Changes to an antibody Fv against a DUF2577 family protein

The target was a DUF2577 family protein from Cellulosilyticum, possibly one domain of it: MINNPYNGILSIIKQQNNTSSPAVVIGKVISNNPLSVSIGELFLDREDLMVNENIKGFNQGDTLAMVPTSNKQKYIILCKVVNL

The starting Fv, with heavy chain (HC) and light chain (LC) each numbered sequentially, was: VH: QVQLQQSDAELVKPGASVKISCKASGYNFTFFAMHWVKQKPEQGLEWIGYILPENGDTKYNEKFKGKATLTADKSSSTAYMQLNSLTSEDSAVYFCKMIAQGYWGQGTTLTVSS VL: DIVMTQSQKFMSTSLGNRVSVTCKASQNVYKRLAWFQQKPGQSPKTLIYSAHKRASGVPDRFTGSGSGTDFTLTINNVQSEDLAEYFCQQYDEAPHTFGGGTKLEIK

Structure prediction before any mutation:
Amino acid sequence: MINNPYNGILSIIKQQNNTSSPAVVIGKVISNNPLSVSIGELFLDREDLMVNENIKGFNQGDTLAMVPTSNKQKYIILCKVVNL
Amino acid sequence: QVQLQQSDAELVKPGASVKISCKASGYNFTFFAMHWVKQKPEQGLEWIGYILPENGDTKYNEKFKGKATLTADKSSSTAYMQLNSLTSEDSAVYFCKMIAQGYWGQGTTLTVSS
Amino acid sequence: DIVMTQSQKFMSTSLGNRVSVTCKASQNVYKRLAWFQQKPGQSPKTLIYSAHKRASGVPDRFTGSGSGTDFTLTINNVQSEDLAEYFCQQYDEAPHTFGGGTKLEIK
Repeated sequence: MINNPYNGILSIIKQQNNTSSPAVVIGKVISNNPLSVSIGELFLDREDLMVNENIKGFNQGDTLAMVPTSNKQKYIILCKVVNL
Repeated sequence: QVQLQQSDAELVKPGASVKISCKASGYNFTFFAMHWVKQKPEQGLEWIGYILPENGDTKYNEKFKGKATLTADKSSSTAYMQLNSLTSEDSAVYFCKMIAQGYWGQGTTLTVSS
Repeated sequence: DIVMTQSQKFMSTSLGNRVSVTCKASQNVYKRLAWFQQKPGQSPKTLIYSAHKRASGVPDRFTGSGSGTDFTLTINNVQSEDLAEYFCQQYDEAPHTFGGGTKLEIK
């Protein structure tokens, strides 16, 4: 019925809060086909990334809210963000 | 055609300060951290730290806190490293480095001589 | 600090041979490891990042492998231009420490 991406995000946050503080990091889209992202000191490509399936697409320069998996082998793209 | 062009070699006396520049071209300067690395022939490579040019945030190797200060100027796409209170142990080649593409500057040789 | 150890300081080989340079991390750095080549009088050049991914323009005879704490740079069909020093570096956590280097000599 309704695709609610915020329920997916809330589940991730709740799971992380049960063990430690969330480690949300800000990423920058470097290229969009194939997708690559910089999170400051790290360069991430397709094998490093998991994506919220409800995101319609990415543009170079987009700012992303992201979290690492518990073993830090992947980073989950939660949503695009903007400064107001 | 990414290029990191560093400032010229420096010969300075102990106790002085020096500011090494690294001008970036061929990519969006604000997308990537700029790292700094020290190389001495017999002591290998040491990571000094990085700066995020977009907002000025830095991370330092503890060994270089108080010795090195990293800054960046977005309008000129130039990163800077200032080294203070120089001693002969600071004589080395210093590199800037863009981590995502692995591009290195050409190096800046610093000689501290009494 | 994470200590990166390259136990082989010097290696000698012949043209066409296969050589492996090893690097050991004092703790798990996942795949956040890079290999650099530095020829005499030059700045370093990135060969491998993310433990196994070749940087742009790097010949496919250079391969990276390893997991957890043990990493290997393999050079197949060694060429005369491969005379260089090879360094590993971890970038999982600051400080982003380097290995001590391995000098490759070609007979």

All structures and binding changes here were computed, and none was measured in the lab.

At first look, LC Y49->S/Y91->W seemed to hurt predicted binding badly. LC Y91 had rested against target L42, while the framework residue LC Y49 grazed target F43 and D45. The variant could not be placed reliably on the target, so there was no telling whether the lost ring or the enlarged one mattered more.

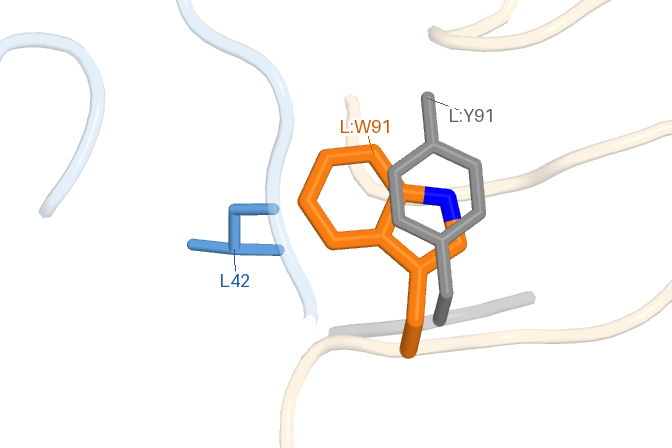
LC Y91->W by target L42, with the old side chain gray, the new one orange and target residues blue. Here and below, any dashes link polar atoms that lie close in one sampled model; only those that persist from model to model count as bonds in the text.

HC A100->E/LC D92->N appeared beneficial to modelled binding and became the parent sequence. Neither original residue had held a steady contact. Now HC E100 hydrogen-bonded to the target F43 backbone and LC N92 to target Q73. LC R32 also gained a salt bridge to target D48 and traded its backbone hydrogen bond from target K72 to Q73. The added polar anchors plausibly helped, though neither change was tested alone.

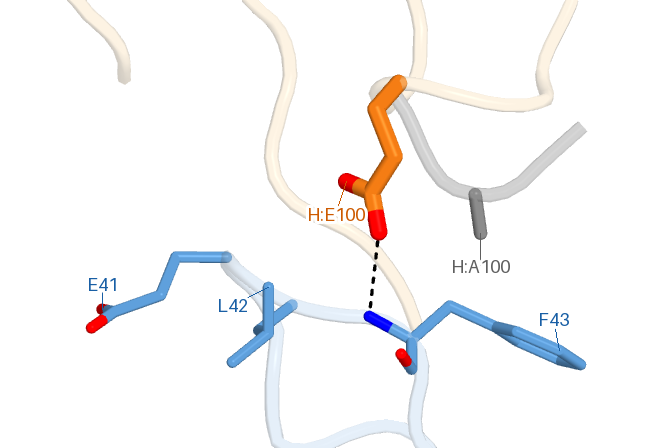
HC A100->E by target E41, L42 and F43, with the old binder laid onto the new pose.

Variant LC H52->N left predicted affinity about level, and the parent sequence stayed. The histidine only brushed target E47 by this stage, and asparagine made no lasting contact. LC K31 also stopped packing against that glutamate, but these contacts apparently counted for little.

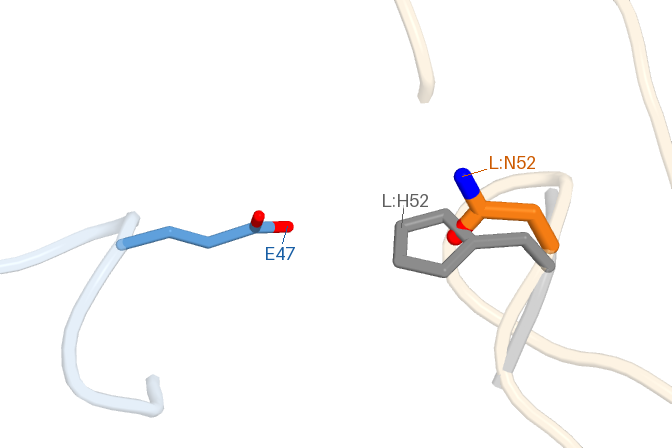
LC H52->N by target E47.

For LC Y30->V/R32->Y, computed affinity went down. LC R32 had paired with target D48 and hydrogen-bonded to target Q73. Tyrosine kept the packing on target L42 and bonded to the K72 backbone, but had no charge to offer the aspartate. LC V30 lay against target K72 instead of N71 and Q73, and the LC K31 salt bridge to target E47 also went.

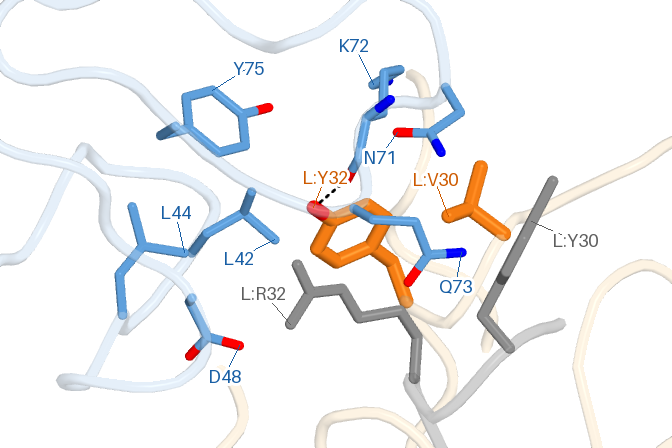
LC R32->Y/Y30->V by target L42, D48, N71, K72 and Q73.

HC F32->D/Y50->W was predicted to be far looser than the parent sequence. HC F32 had covered target I30 and S38, whereas aspartate only hydrogen-bonded to the serine. HC W50 added target G40 to the tyrosine's contact with E41, but the main-chain bonds from HC F31 to target S38 and HC A33 to target G40 disappeared. Uncovering the isoleucine and disturbing that backbone pairing were both likely costs.

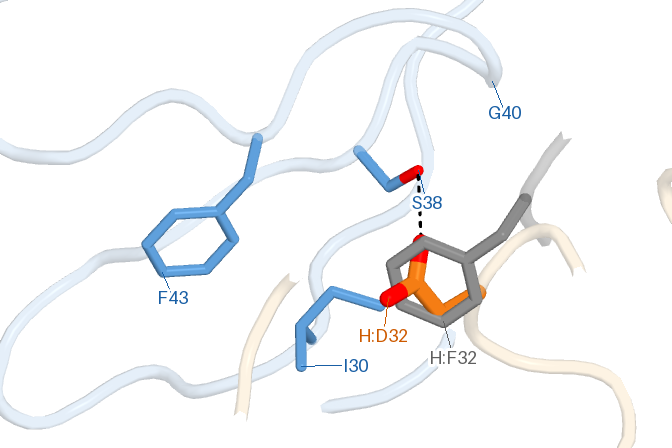
HC F32->D by target I30, S38, G40 and F43.

HC A33->H seemed very damaging to predicted binding. The alanine had sat close enough to target G40 for a hydrogen bond between their backbones. Histidine made its own bonds to target S38 and G40, but the pose shifted, and HC F31 lost its hold on target I30 and S38. I read this as too little room for a ring.

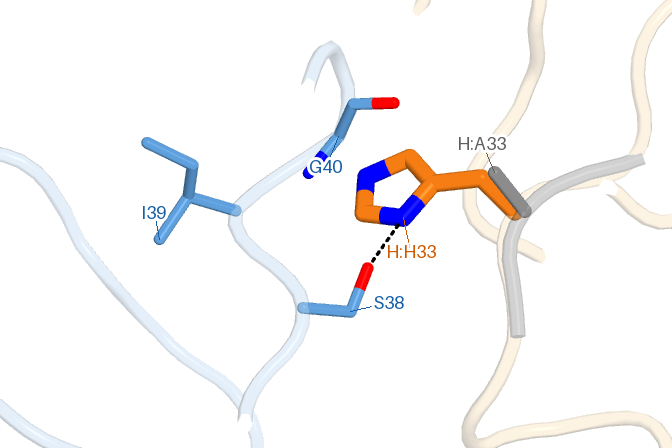
HC A33->H by target S38, I39 and G40, with the old binder laid onto the new pose.

HC L52->M/LC Y30->E appeared detrimental to modelled binding. Methionine lay on target G40 much as leucine had. Glutamate kept the tyrosine's contact with target Q73 but not N71, and LC R32 lost a hydrogen bond to Q73. The visible damage was mainly on the LC side, although the changes were not separated.

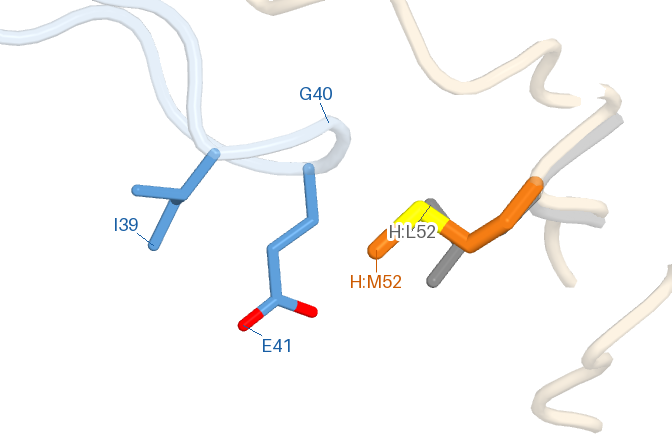
HC L52->M by target I39, G40 and E41.

Variant LC Y30->I gave a large loss of predicted affinity. Isoleucine packed against target K72 and Q73 and, like valine and glutamate, missed N71. LC R32 again lost a bond to target Q73, and even the backbone bond between HC A33 and target G40 went. The tyrosine's reach along this target loop may have helped seat the whole Fv.

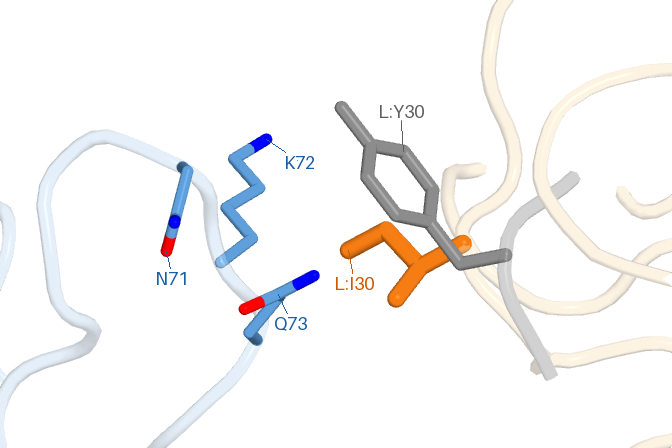
LC Y30->I by target N71, K72 and Q73.

With HC L52->K/I99->P, computed affinity went up, and the variant became the parent sequence. Where leucine had merely rested on target G40, HC K52 formed a salt bridge with target E41 and a hydrogen bond to the I39 backbone. HC I99 had touched target F43, while proline packed against E41. Lysine suited the acidic side chain and nearby carbonyl, and proline may have stiffened CDR-H3, but their shares of the gain were unresolved.

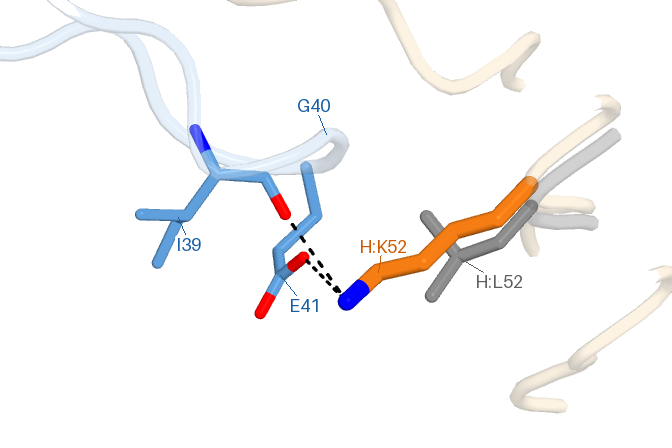
HC L52->K by target I39, G40 and E41.

HC P99->K/LC K53->V was expected to bind far more loosely than the parent sequence. The proline had lain against target E41, and LC K53 had formed salt bridges with target D45 and E47, which valine could not do. No trustworthy complex emerged, so blaming the lost charge pairing remained a guess.

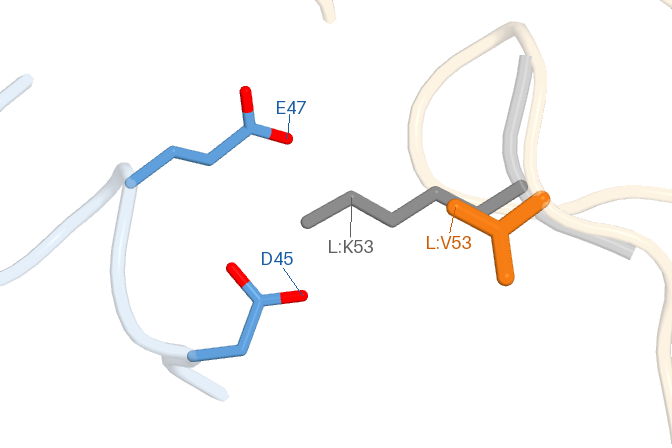
LC K53->V by target D45 and E47, with the variant laid onto the earlier design's pose.

LC K31->R seemed neutral for predicted binding and was not kept. Arginine reproduced the lysine's packing on target E47 and its salt bridges to E47 and D48. Either positive side chain apparently served this acidic helical turn.

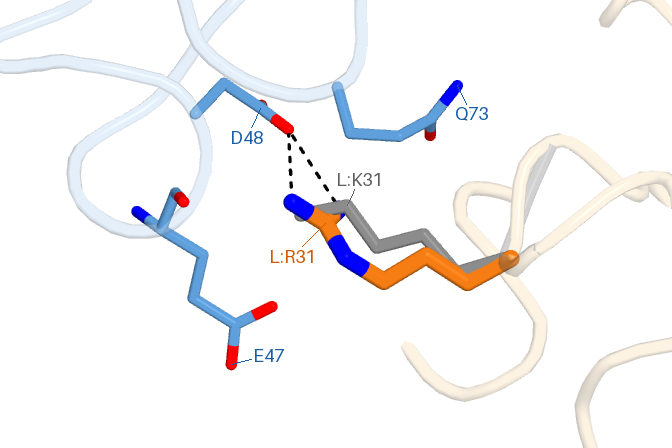
LC K31->R by target E47, D48 and Q73.

HC P99->E/LC R32->L appeared strongly detrimental to modelled binding. Glutamate gave up the proline's contact with target E41, perhaps through charge repulsion, and only skimmed target L42 and F43. Leucine just reached target K72, losing the arginine's links to D48 and Q73. LC Y30 and N92 also let go of target Q73, and new polar contacts elsewhere did not compensate.

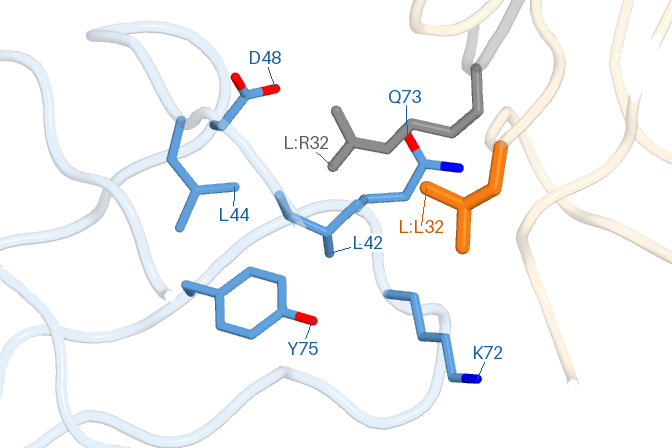
LC R32->L by target L42, D48, K72 and Q73.

Variant LC Y91->N brought a loss of predicted affinity. The tyrosine had packed against target L42, which the short, polar asparagine hardly reached, and LC Y49 came off target F43. This hydrophobic pair probably needed the cover of a ring, though the earlier tryptophan variant gave no support for a larger one.

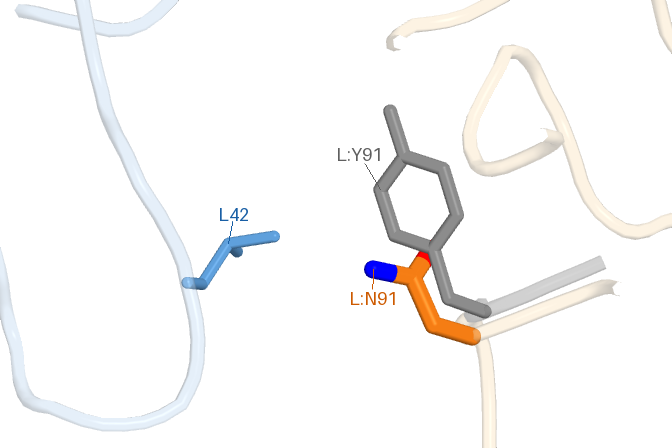
LC Y91->N by target L42.

For HC F32->M/A33->S, computed affinity fell steeply. Methionine kept the phenylalanine's contact with target I30 but not S38. Serine hydrogen-bonded to the target G40 backbone, yet the alanine's main-chain pairing was gone, and both HC 33 and HC P99 lost touch with target E41. Even modest changes seemed to upset this close fit.

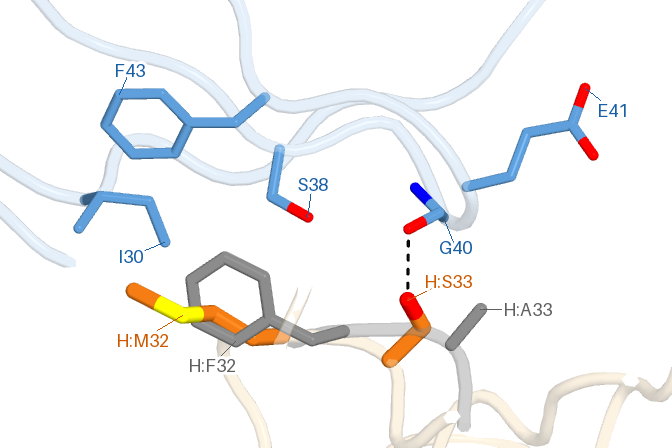
HC F32->M/A33->S by target I30, S38, G40 and E41.

HC Q101->M was predicted to be tighter than the parent sequence and replaced it. Both residues packed against target F43, and the only new contact was LC R32 against target Q73. The likeliest explanation was that a flexible, nonpolar thioether suited the phenyl ring better than an amide did.

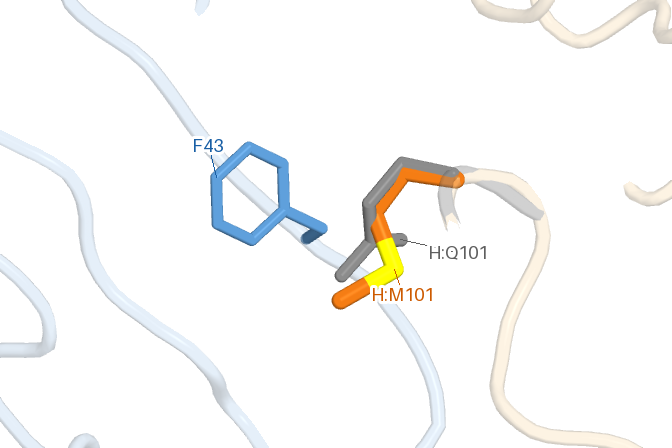
HC Q101->M by target F43.

LC Y30->I/Y49->S seemed to weaken predicted binding greatly. Isoleucine retained target Q73 but lost N71, and serine abandoned the tyrosine's packing on target F43. LC R32 was also parted from target D48 and lost its hydrogen bonds to Q73. Since the isoleucine had been costly on its own, the serine's share was unclear.

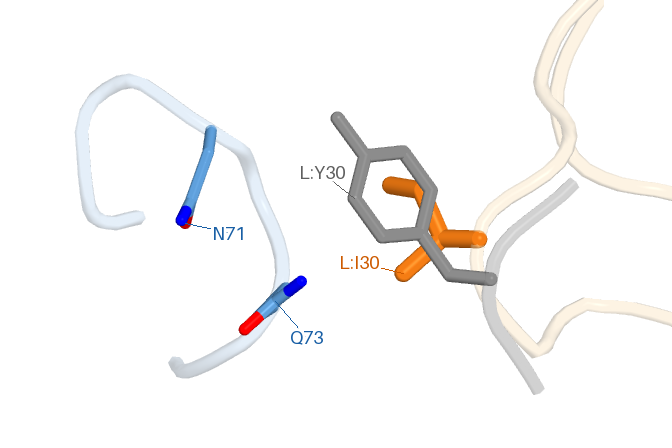
LC Y30->I by target N71 and Q73.

HC P99->L/LC R32->L appeared very harmful to modelled binding. HC L99 touched more than proline had, spanning target E41, L42 and F43. LC L32, however, only grazed target L42, and the arginine's bonds to D48, K72 and Q73 vanished, as did the bond from LC N92 to Q73. Extra nonpolar contact evidently did not make up for that polar network.

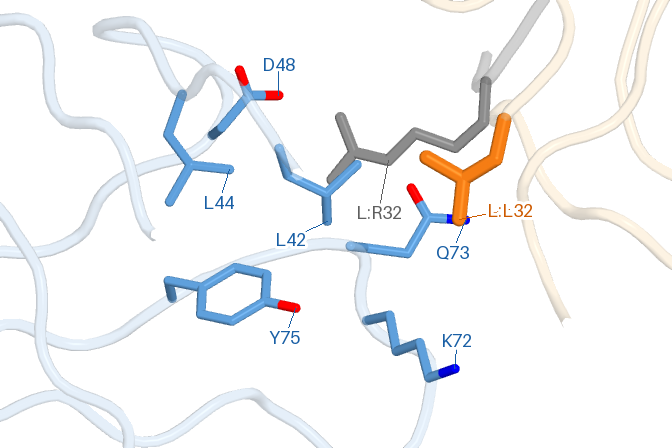
LC R32->L by target L42, D48, K72 and Q73.

Variant HC F31->Y/LC Y30->N lowered predicted affinity. HC Y31 kept the phenylalanine's contacts with target K28, I30 and S38 but lost G61. LC N30 missed target N71, and LC R32 loosened its grip on Q73, echoing the other replacements of LC Y30.

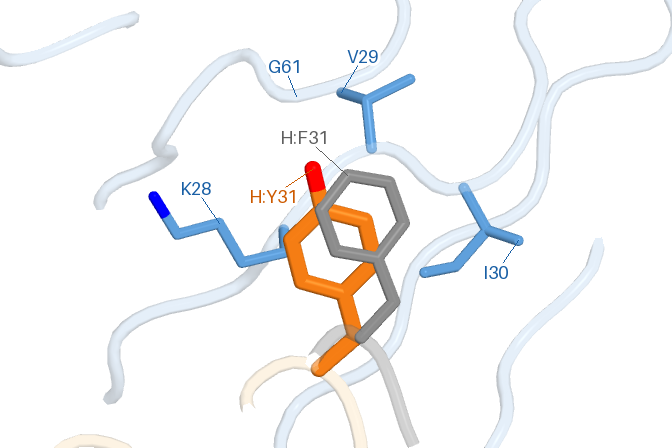
HC F31->Y by target K28, V29, I30 and G61.

The best design carried HC L52->K/I99->P/A100->E/Q101->M and LC D92->N. It had a confidently modelled interface and was predicted to bind far better than the starting Fv.

Its sequence was: VH: QVQLQQSDAELVKPGASVKISCKASGYNFTFFAMHWVKQKPEQGLEWIGYIKPENGDTKYNEKFKGKATLTADKSSSTAYMQLNSLTSEDSAVYFCKMPEMGYWGQGTTLTVSS VL: DIVMTQSQKFMSTSLGNRVSVTCKASQNVYKRLAWFQQKPGQSPKTLIYSAHKRASGVPDRFTGSGSGTDFTLTINNVQSEDLAEYFCQQYNEAPHTFGGGTKLEIK

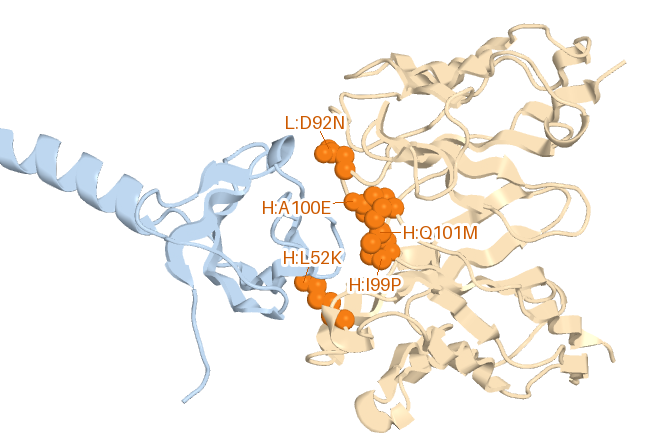
The whole final complex, with the target pale blue, the binder pale orange and side chains that differ from the start as orange spheres.

Taken together, the predictions favored phenylalanines at HC 31 and 32 over the target strand residues K28, I30 and S38, and alanine at HC 33, pairing backbone to backbone with target G40. Around target E41 they favored the combination of HC K52 and P99, alongside HC Y50. Target L42 and F43 were best served by LC Y91, LC Y49 and HC M101, with HC E100 bonding to the F43 backbone. The acidic patch of target D45, E47 and D48 called for positive side chains at LC 31, 32 and 53, with lysine or arginine acceptable at LC 31. LC R32 also tied that patch to target Q73, beside LC N92 and with LC Y30 spanning N71 and Q73.

The clearest changes to avoid, each predicted to be costly alone, were bulk at HC 33 and loss of the ring at LC 30 or LC 91. Replacing HC F32, HC P99, LC R32, LC Y49 or LC K53 also fared poorly in the models, though always alongside another change.